# Changing a nanobody against nitrogen regulatory protein PII

The target was nitrogen regulatory protein PII from Spirochaetaceae, possibly a single domain of it.

Target sequence: MQQRIEIILNQAVEEDLFDRFQAHNVGTRYTKIAPAFGKGRSGERHGDHIWPEENLVLIMYCSTEEGERIIQAAREVKQLFPNEGIKLYTMPAENIQL

Starting nanobody, numbered sequentially along the chain: QVQLVESGGGLVQAGASLRLSCAASGSILTFRNSSIGWYRQAPGKQRELVAAIDNADGSTNYADSVKGRFTISRDRAKNMVYLQMNSLKPEDTAVYYCNFKKSSRRLYYESWGQGTQVTVSS

In silico complex, binder last:
């Protein structure tokens, strides 16, 4: 069974998130959309001199078991930096063979 | 939210050995750009570094006053860090604190344990 995981995060914690992916041996296949701009509890992110940091979106398709490890990796970053914007969504996905 | 819990302190005679343990919550010992270590504070003095491990490469740093007598080590699988203290001196009397530091781009995280008392009598 596959799922799609979408993570919206501030670039300030990007390195830390990928460090956790490496520690859990997950997240080797991903699509990154950057820069991403939006508004959240941490304030606006526009990538300019007023809002110097940008958000990004990671999209991954994985098994349920790999997805559990990806979620754990994100929780480890959030544990240290609870006020930084990290949002994670998951949904079922079907891989259509072409 | 990282919790650090020290144990192994006590009262000993000069020349004795003690081993301090620090149990860390979570898998924090594998974070890059972070360190785990021991500080100590004697009454009326500032808290000072005793020993630390850079979590990225495992390199160690010791205060000059403890080199050759103290050894820091870690078990990343168990999230434990240890301080082996040999040839203890009355000057080593202090509260010993476990400490975790993590820096990131513009972010900084630091956590301290509650401390464990080490008393070395002559």
């Amino acid at each position: 069974m596959q799922q799609r995981i979408e993570i919206i995060l501030n670039q300030a914690v990007e390195e830390d998130l990928f460090d956790r992916f490496q520690a859990h041996n997950v997240g080797t296949r991903y699509t990154k959309i950057a820069p991403a701009f939006g508004k959240g509890r941490s304030g606006e992110r526009h990538g300019d001199h007023i809002w110097p940091e940008e958000n990004l979106v990671l999209i991954m398709y994985c098994s349920t078991e790999e997805g559990e490890r990806i979620i754990q990796a994100a929780r480890e970053v959030k544990q240290l930096f609870p006020n930084e914007g990290i949002k994670l969504y998951t949904m079922p996905a079907e891989n259509i063979q072409l | 939210q990282v919790q650090l819990v020290e144990s192994g302190g006590g009262l000993v005679q000069a020349g004795a050995s003690l081993r301090l343990s620090c149990a860390a919550s979570g898998s924090i010992l594998t974070f890059r750009n972070s360190s785990i270590g021991w500080y100590r504070q004697a009454p009326g003095k500032q808290r000072e570094l005793v020993a630390a491990i850079d979590n990225a490469d495992g390199s160690t740093n010791y205060a000059d006053s403890v080199k050759g007598r103290f050894t820091i080590s870690r078990d990343r699988a168990k999230n434990m860090v240890y301080l082996q203290m040999n040839s203890l001196k009355p000057e080593d009397t202090a509260v010993y604190y476990c400490n975790f530091k993590k820096s990131s781009r513009r972010l900084y995280y630091e956590s301290w344990g509650q401390g464990t008392q080490v008393t070395v009598s002559s």

None of these binders was made or tested, and every structure and binding effect here is a prediction.

## Step 1: L107R and Y109V

The calculation disfavored L107R with Y109V, both in CDR3. Leu107 had packed against target Phe81 and Glu84, and Tyr109 against target Leu80 and Phe81. The variant had no reliable pose, perhaps because a charged arginine and a short valine covered this hydrophobic patch poorly.

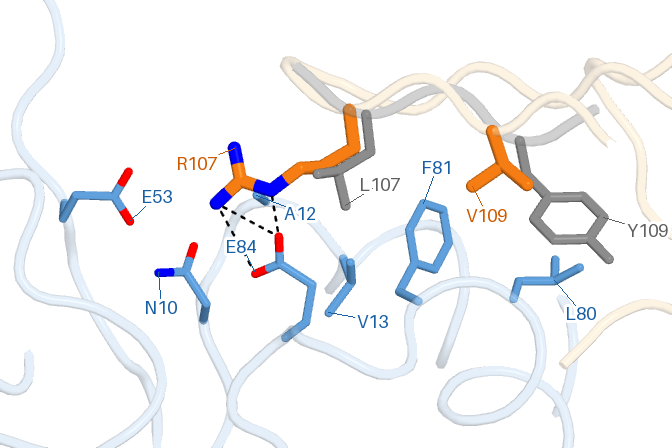
L107R and Y109V near target Leu80, Phe81 and Glu84, with old side chains gray, new ones orange and target residues blue. Each close-up shows one of several predicted models, with close polar atoms joined by dashes; some don't hold up in repeat predictions, and the text doesn't count them.

## Step 2: T30N and L107K

T30N in CDR1, paired with L107K, was strongly disfavored. Thr30 had hydrogen-bonded to target Arg20 through both backbone and side chain. No convincing complex emerged, so the cause was uncertain, though lysine again brought charge to a position that had rested on target Phe81.

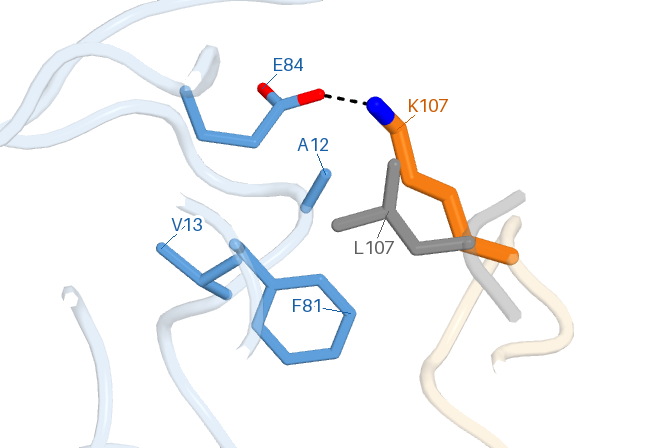
L107K beside target Val13, Phe81 and Glu84.

## Step 3: S27F and F100D

Combining S27F in CDR1 with F100D in CDR3 was also heavily disfavored. The Ser27 backbone had bonded to target Arg20, while Phe100 lay against target Leu80. The variant could not be placed with confidence; trading that nonpolar contact for a carboxylate was a plausible cost.

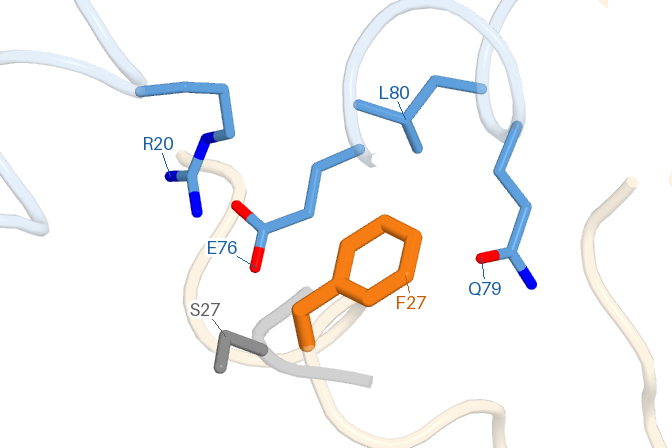
S27F with target Arg20, Glu76, Gln79 and Leu80.

## Step 4: R106K and Y108R

R106K with Y108R was disfavored. Arg106 had packed on target Ala12 and Glu53 and formed salt bridges with Glu53 and Glu84, whereas Tyr108 only grazed target Phe81. Lysine preserved the charge, yet the pose became uncertain, and the old contacts did not explain why.

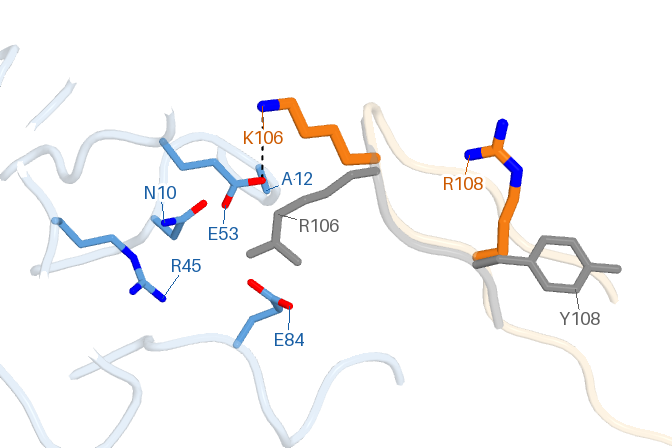
R106K and Y108R near target Ala12, Glu53 and Glu84.

## Step 5: R106Y and Y109N

The calculation likewise disfavored R106Y with Y109N. Tyrosine could not reproduce the salt bridges of Arg106, and asparagine removed the ring that had covered target Leu80 and Phe81. With no dependable pose, either change could have been responsible.

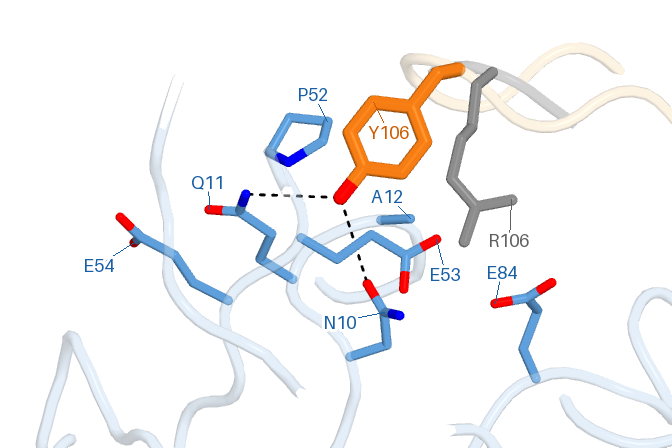
R106Y near target Ala12, Glu53 and Glu84.

## Step 6: K102A and Y109F

K102A and Y109F, both in CDR3, were disfavored together. Lys102 had formed a salt bridge with target Asp16 while packing on Leu80 and Phe81. Alanine offered neither the charge nor the reach, making it a likelier cause of the unsettled pose than the hydroxyl lost at 109.

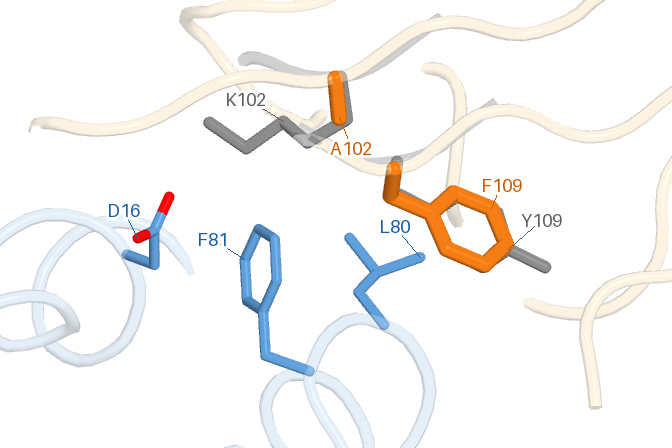
K102A and Y109F with target Asp16, Leu80 and Phe81.

## Step 7: R32N and Y109W

R32N in CDR1 with Y109W was disfavored by a wide margin. Arg32 had met target Asp19 through a salt bridge, packing and a backbone hydrogen bond. No trustworthy pose remained, which might have reflected the lost charge or a larger ring fitting poorly against target Leu80 and Phe81.

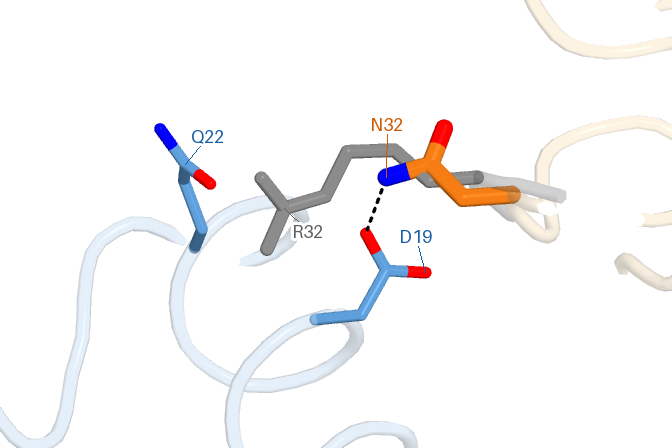
R32N near target Asp19 and Gln22.

## Step 8: F31Y and K102Y

The calculation favored F31Y in CDR1 with K102Y, and this variant became the parent sequence. Like the phenylalanine before it, Tyr31 packed on target Arg20 and Leu80, but a hydrogen bond to the Glu76 backbone replaced the packing on that residue. Tyr102 exchanged the salt bridge to target Asp16 for a hydrogen bond and packing, while still covering Leu80 and Phe81. Both sites apparently suited a ring with a polar tip.

Elsewhere, the Arg105 backbone bonded to target Glu15, and Leu107 reached target Val13. Arg32 stopped packing on target Asp19, and Ser104 lost its contacts with target Ala12 and Phe81.

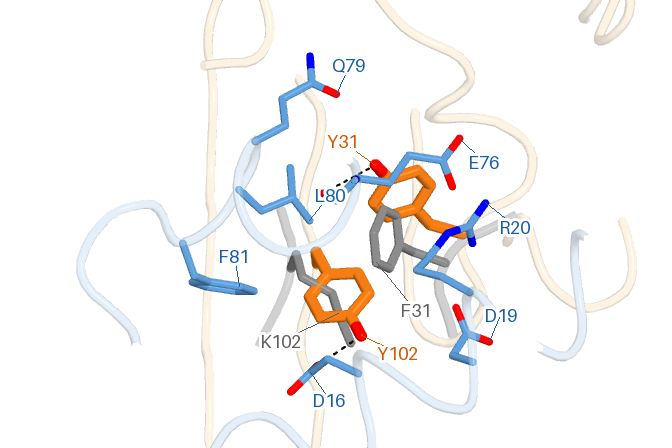
F31Y and K102Y among target Asp16, Arg20, Glu76, Leu80 and Phe81.

## Step 9: Y31S and Y102F

Against the new parent sequence, Y31S with Y102F was sharply disfavored. Serine removed the ring that lay on target Arg20 and Leu80, and phenylalanine lacked the hydroxyl for bonding to target Asp16. Either loss could have explained the absence of a reliable pose.

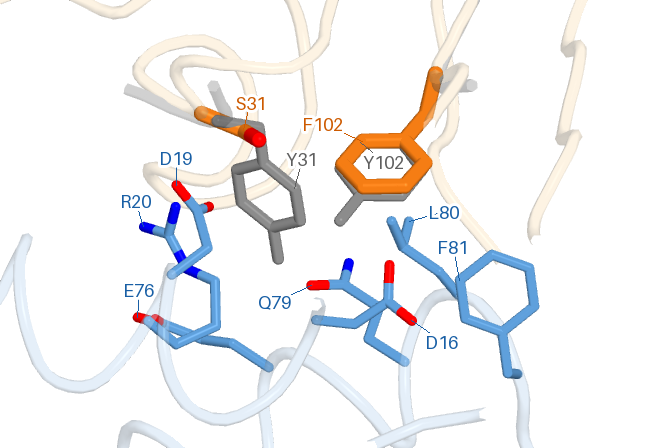
Y31S and Y102F laid onto the parent pose, near target Asp16, Arg20 and Leu80.

## Step 10: Y102L and L107V

Y102L with L107V was strongly disfavored too, and gave no credible complex. Leucine could not hydrogen-bond to target Asp16, and valine shortened a side chain that had reached target Val13 and Phe81. Hydrophobic character alone seemed insufficient for this pair of positions.

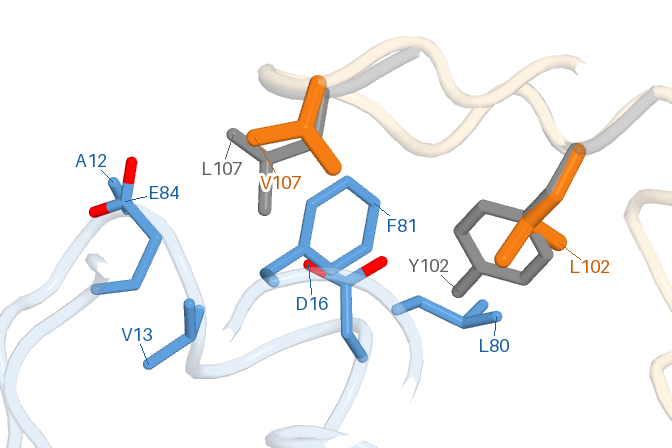
Y102L and L107V overlaid on the parent pose, with target Val13, Asp16 and Phe81.

## Step 11: R106H and L107M

R106H with L107M was favored, and both were carried forward. In the parent sequence, Arg106 no longer made its original salt bridges and simply packed on target Ala12, as His106 now did. Met107 kept the leucine's contacts with target Val13 and Phe81 and added Ala12, Asp16 and Glu84. Its flexible, unbranched chain may have followed this surface better, although it was never tried alone.

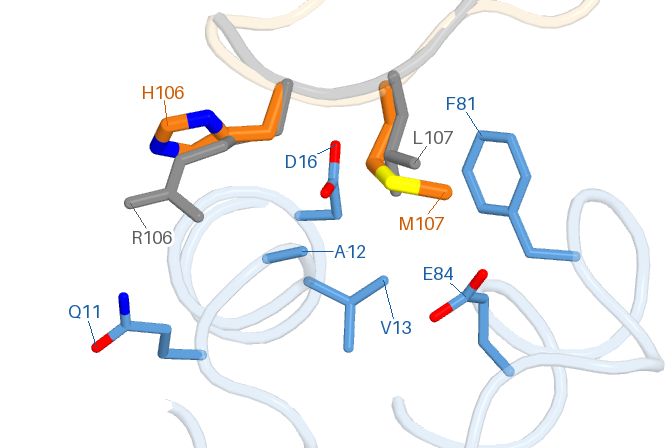
R106H and L107M against target Ala12, Val13, Asp16, Phe81 and Glu84.

## Step 12: T30W and Y102N

The calculation heavily disfavored T30W with Y102N. Tryptophan put a bulky ring where threonine had bonded to target Arg20. Asparagine could still form hydrogen bonds, but was probably too short to span target Asp16, Leu80 and Phe81 as Tyr102 had. The pose was too uncertain to separate these effects.

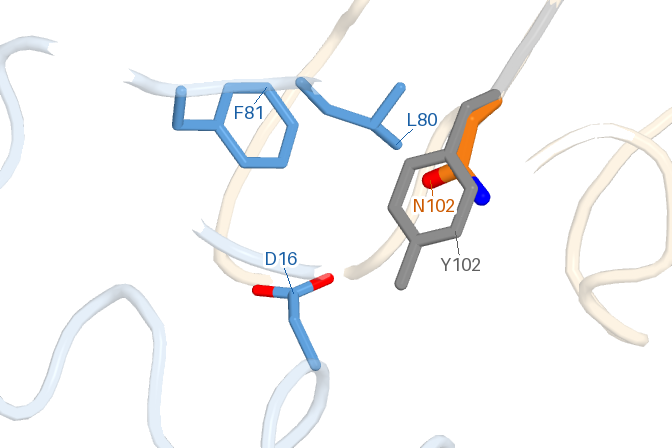
Y102N laid onto the parent pose, beside target Asp16, Leu80 and Phe81.

## Step 13: G26N and R32S

G26N with R32S, both in CDR1, was neither favored nor disfavored, so the parent sequence stayed. Gly26 had scarcely touched target Gln79, whereas Asn26 packed against it and formed a hydrogen bond. Arg32 by now only brushed target Asp19 and Arg20, and Ser32 bonded to Asp19. These added polar contacts brought no clear predicted gain, perhaps because they merely replaced bonds to water.

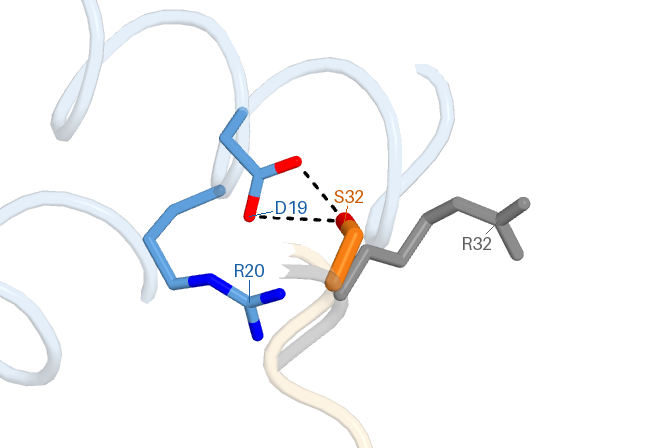
R32S next to target Asp19 and Arg20.

## Step 14: S27N and T30I

S27N with T30I was favored and became the parent sequence. Ser27 had ceased to make steady contact, but Asn27 bonded through its backbone to target Gln79. Ile30 kept the backbone bond to target Arg20 and traded threonine's side-chain bond for packing on Arg20 and Glu76, whose aliphatic stretches plausibly suited a compact hydrophobe. In the framework, Val2 gained packing on target Gln79, while Gln1 lost its backbone bond to that residue.

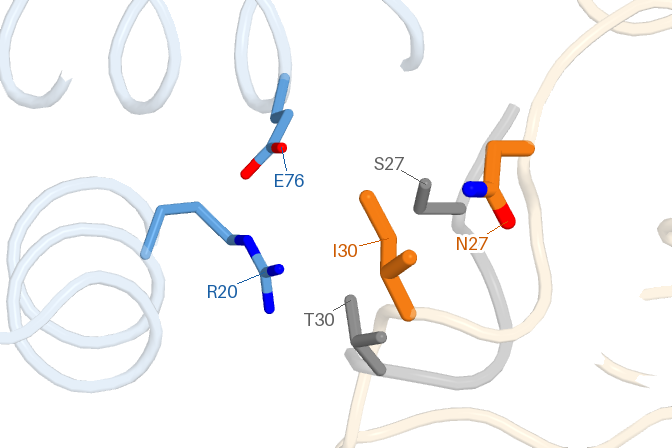
S27N and T30I with target Arg20 and Glu76.

## Step 15: G26L and Y109W

G26L with Y109W was strongly disfavored. Leu26 packed on target Gln79, which glycine had only skimmed, but Val2 and Asn27 both lost their hold on it. Trp109 retained target Leu80 and lost Phe81. Both larger side chains thus came with lost contacts, suggesting that the extra bulk fitted poorly.

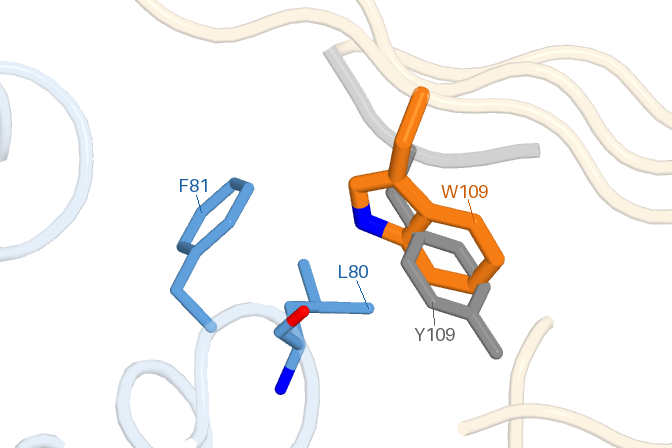
Y109W beside target Leu80 and Phe81.

## Step 16: Y31V and N33D

The calculation disfavored Y31V with N33D by a large margin. Tyr31 had packed on target Arg20, Glu76 and Leu80, bonding to Gln79 and the Glu76 backbone; valine lacked both its ring and its hydroxyl. Asn33 had been just within reach of target Glu15, which aspartate might have repelled. No reliable pose was available to distinguish these explanations.

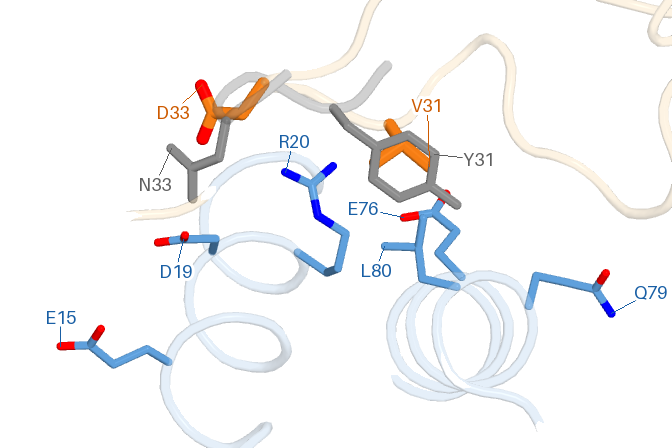
Y31V and N33D near target Glu15, Arg20, Glu76 and Leu80.

## The final design

The best design came from step 14 and carried S27N, T30I, F31Y, K102Y, R106H and L107M. The calculation strongly favored it over the start, with moderate confidence in its interface.

Final sequence: QVQLVESGGGLVQAGASLRLSCAASGNILIYRNSSIGWYRQAPGKQRELVAAIDNADGSTNYADSVKGRFTISRDRAKNMVYLQMNSLKPEDTAVYYCNFKYSSRHMYYESWGQGTQVTVSS

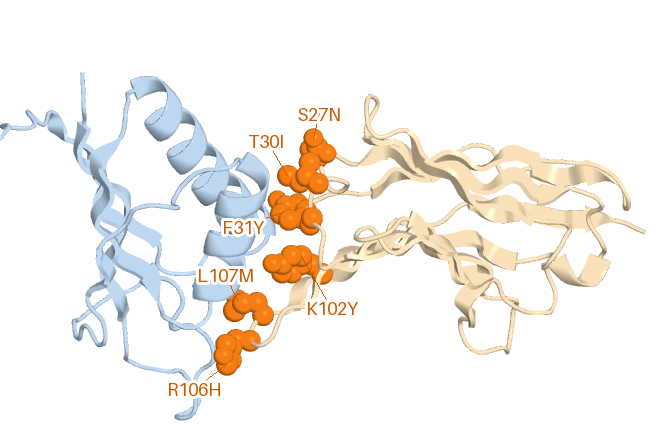
The final complex, with the target pale blue, the binder pale orange and side chains that differ from the start as orange spheres.

## What this target wants from a binder

The predictions favored covering target Leu80 and Phe81 with aromatic and nonpolar side chains, while hydrogen-bonding to the polar residues around them. Binder Tyr31 and Tyr102 did both, Tyr31 bonding to target Glu76 and Gln79, and Tyr102, alongside Ser104, to target Asp16. Phe100 and Tyr109 added to the cover, and flexible Met107 extended it to the target's Ala12 and Val13 loop, with His106 beside it. In CDR1, the favored design set a compact hydrophobe, Ile30, against helical target residues Arg20 and Glu76, and an Asn27 backbone bond on Gln79.

Disfavored variants included those with small residues at 31, alanine, leucine, phenylalanine or asparagine at 102, aspartate at 100, positive charge or valine at 107, or tryptophan at 30. Every variant that replaced Tyr109 was also disfavored. Because changes always came in pairs, these preferences remained inferences. Overall, the predictions favored close packing edged with hydrogen bonds, even as the starting salt bridges disappeared.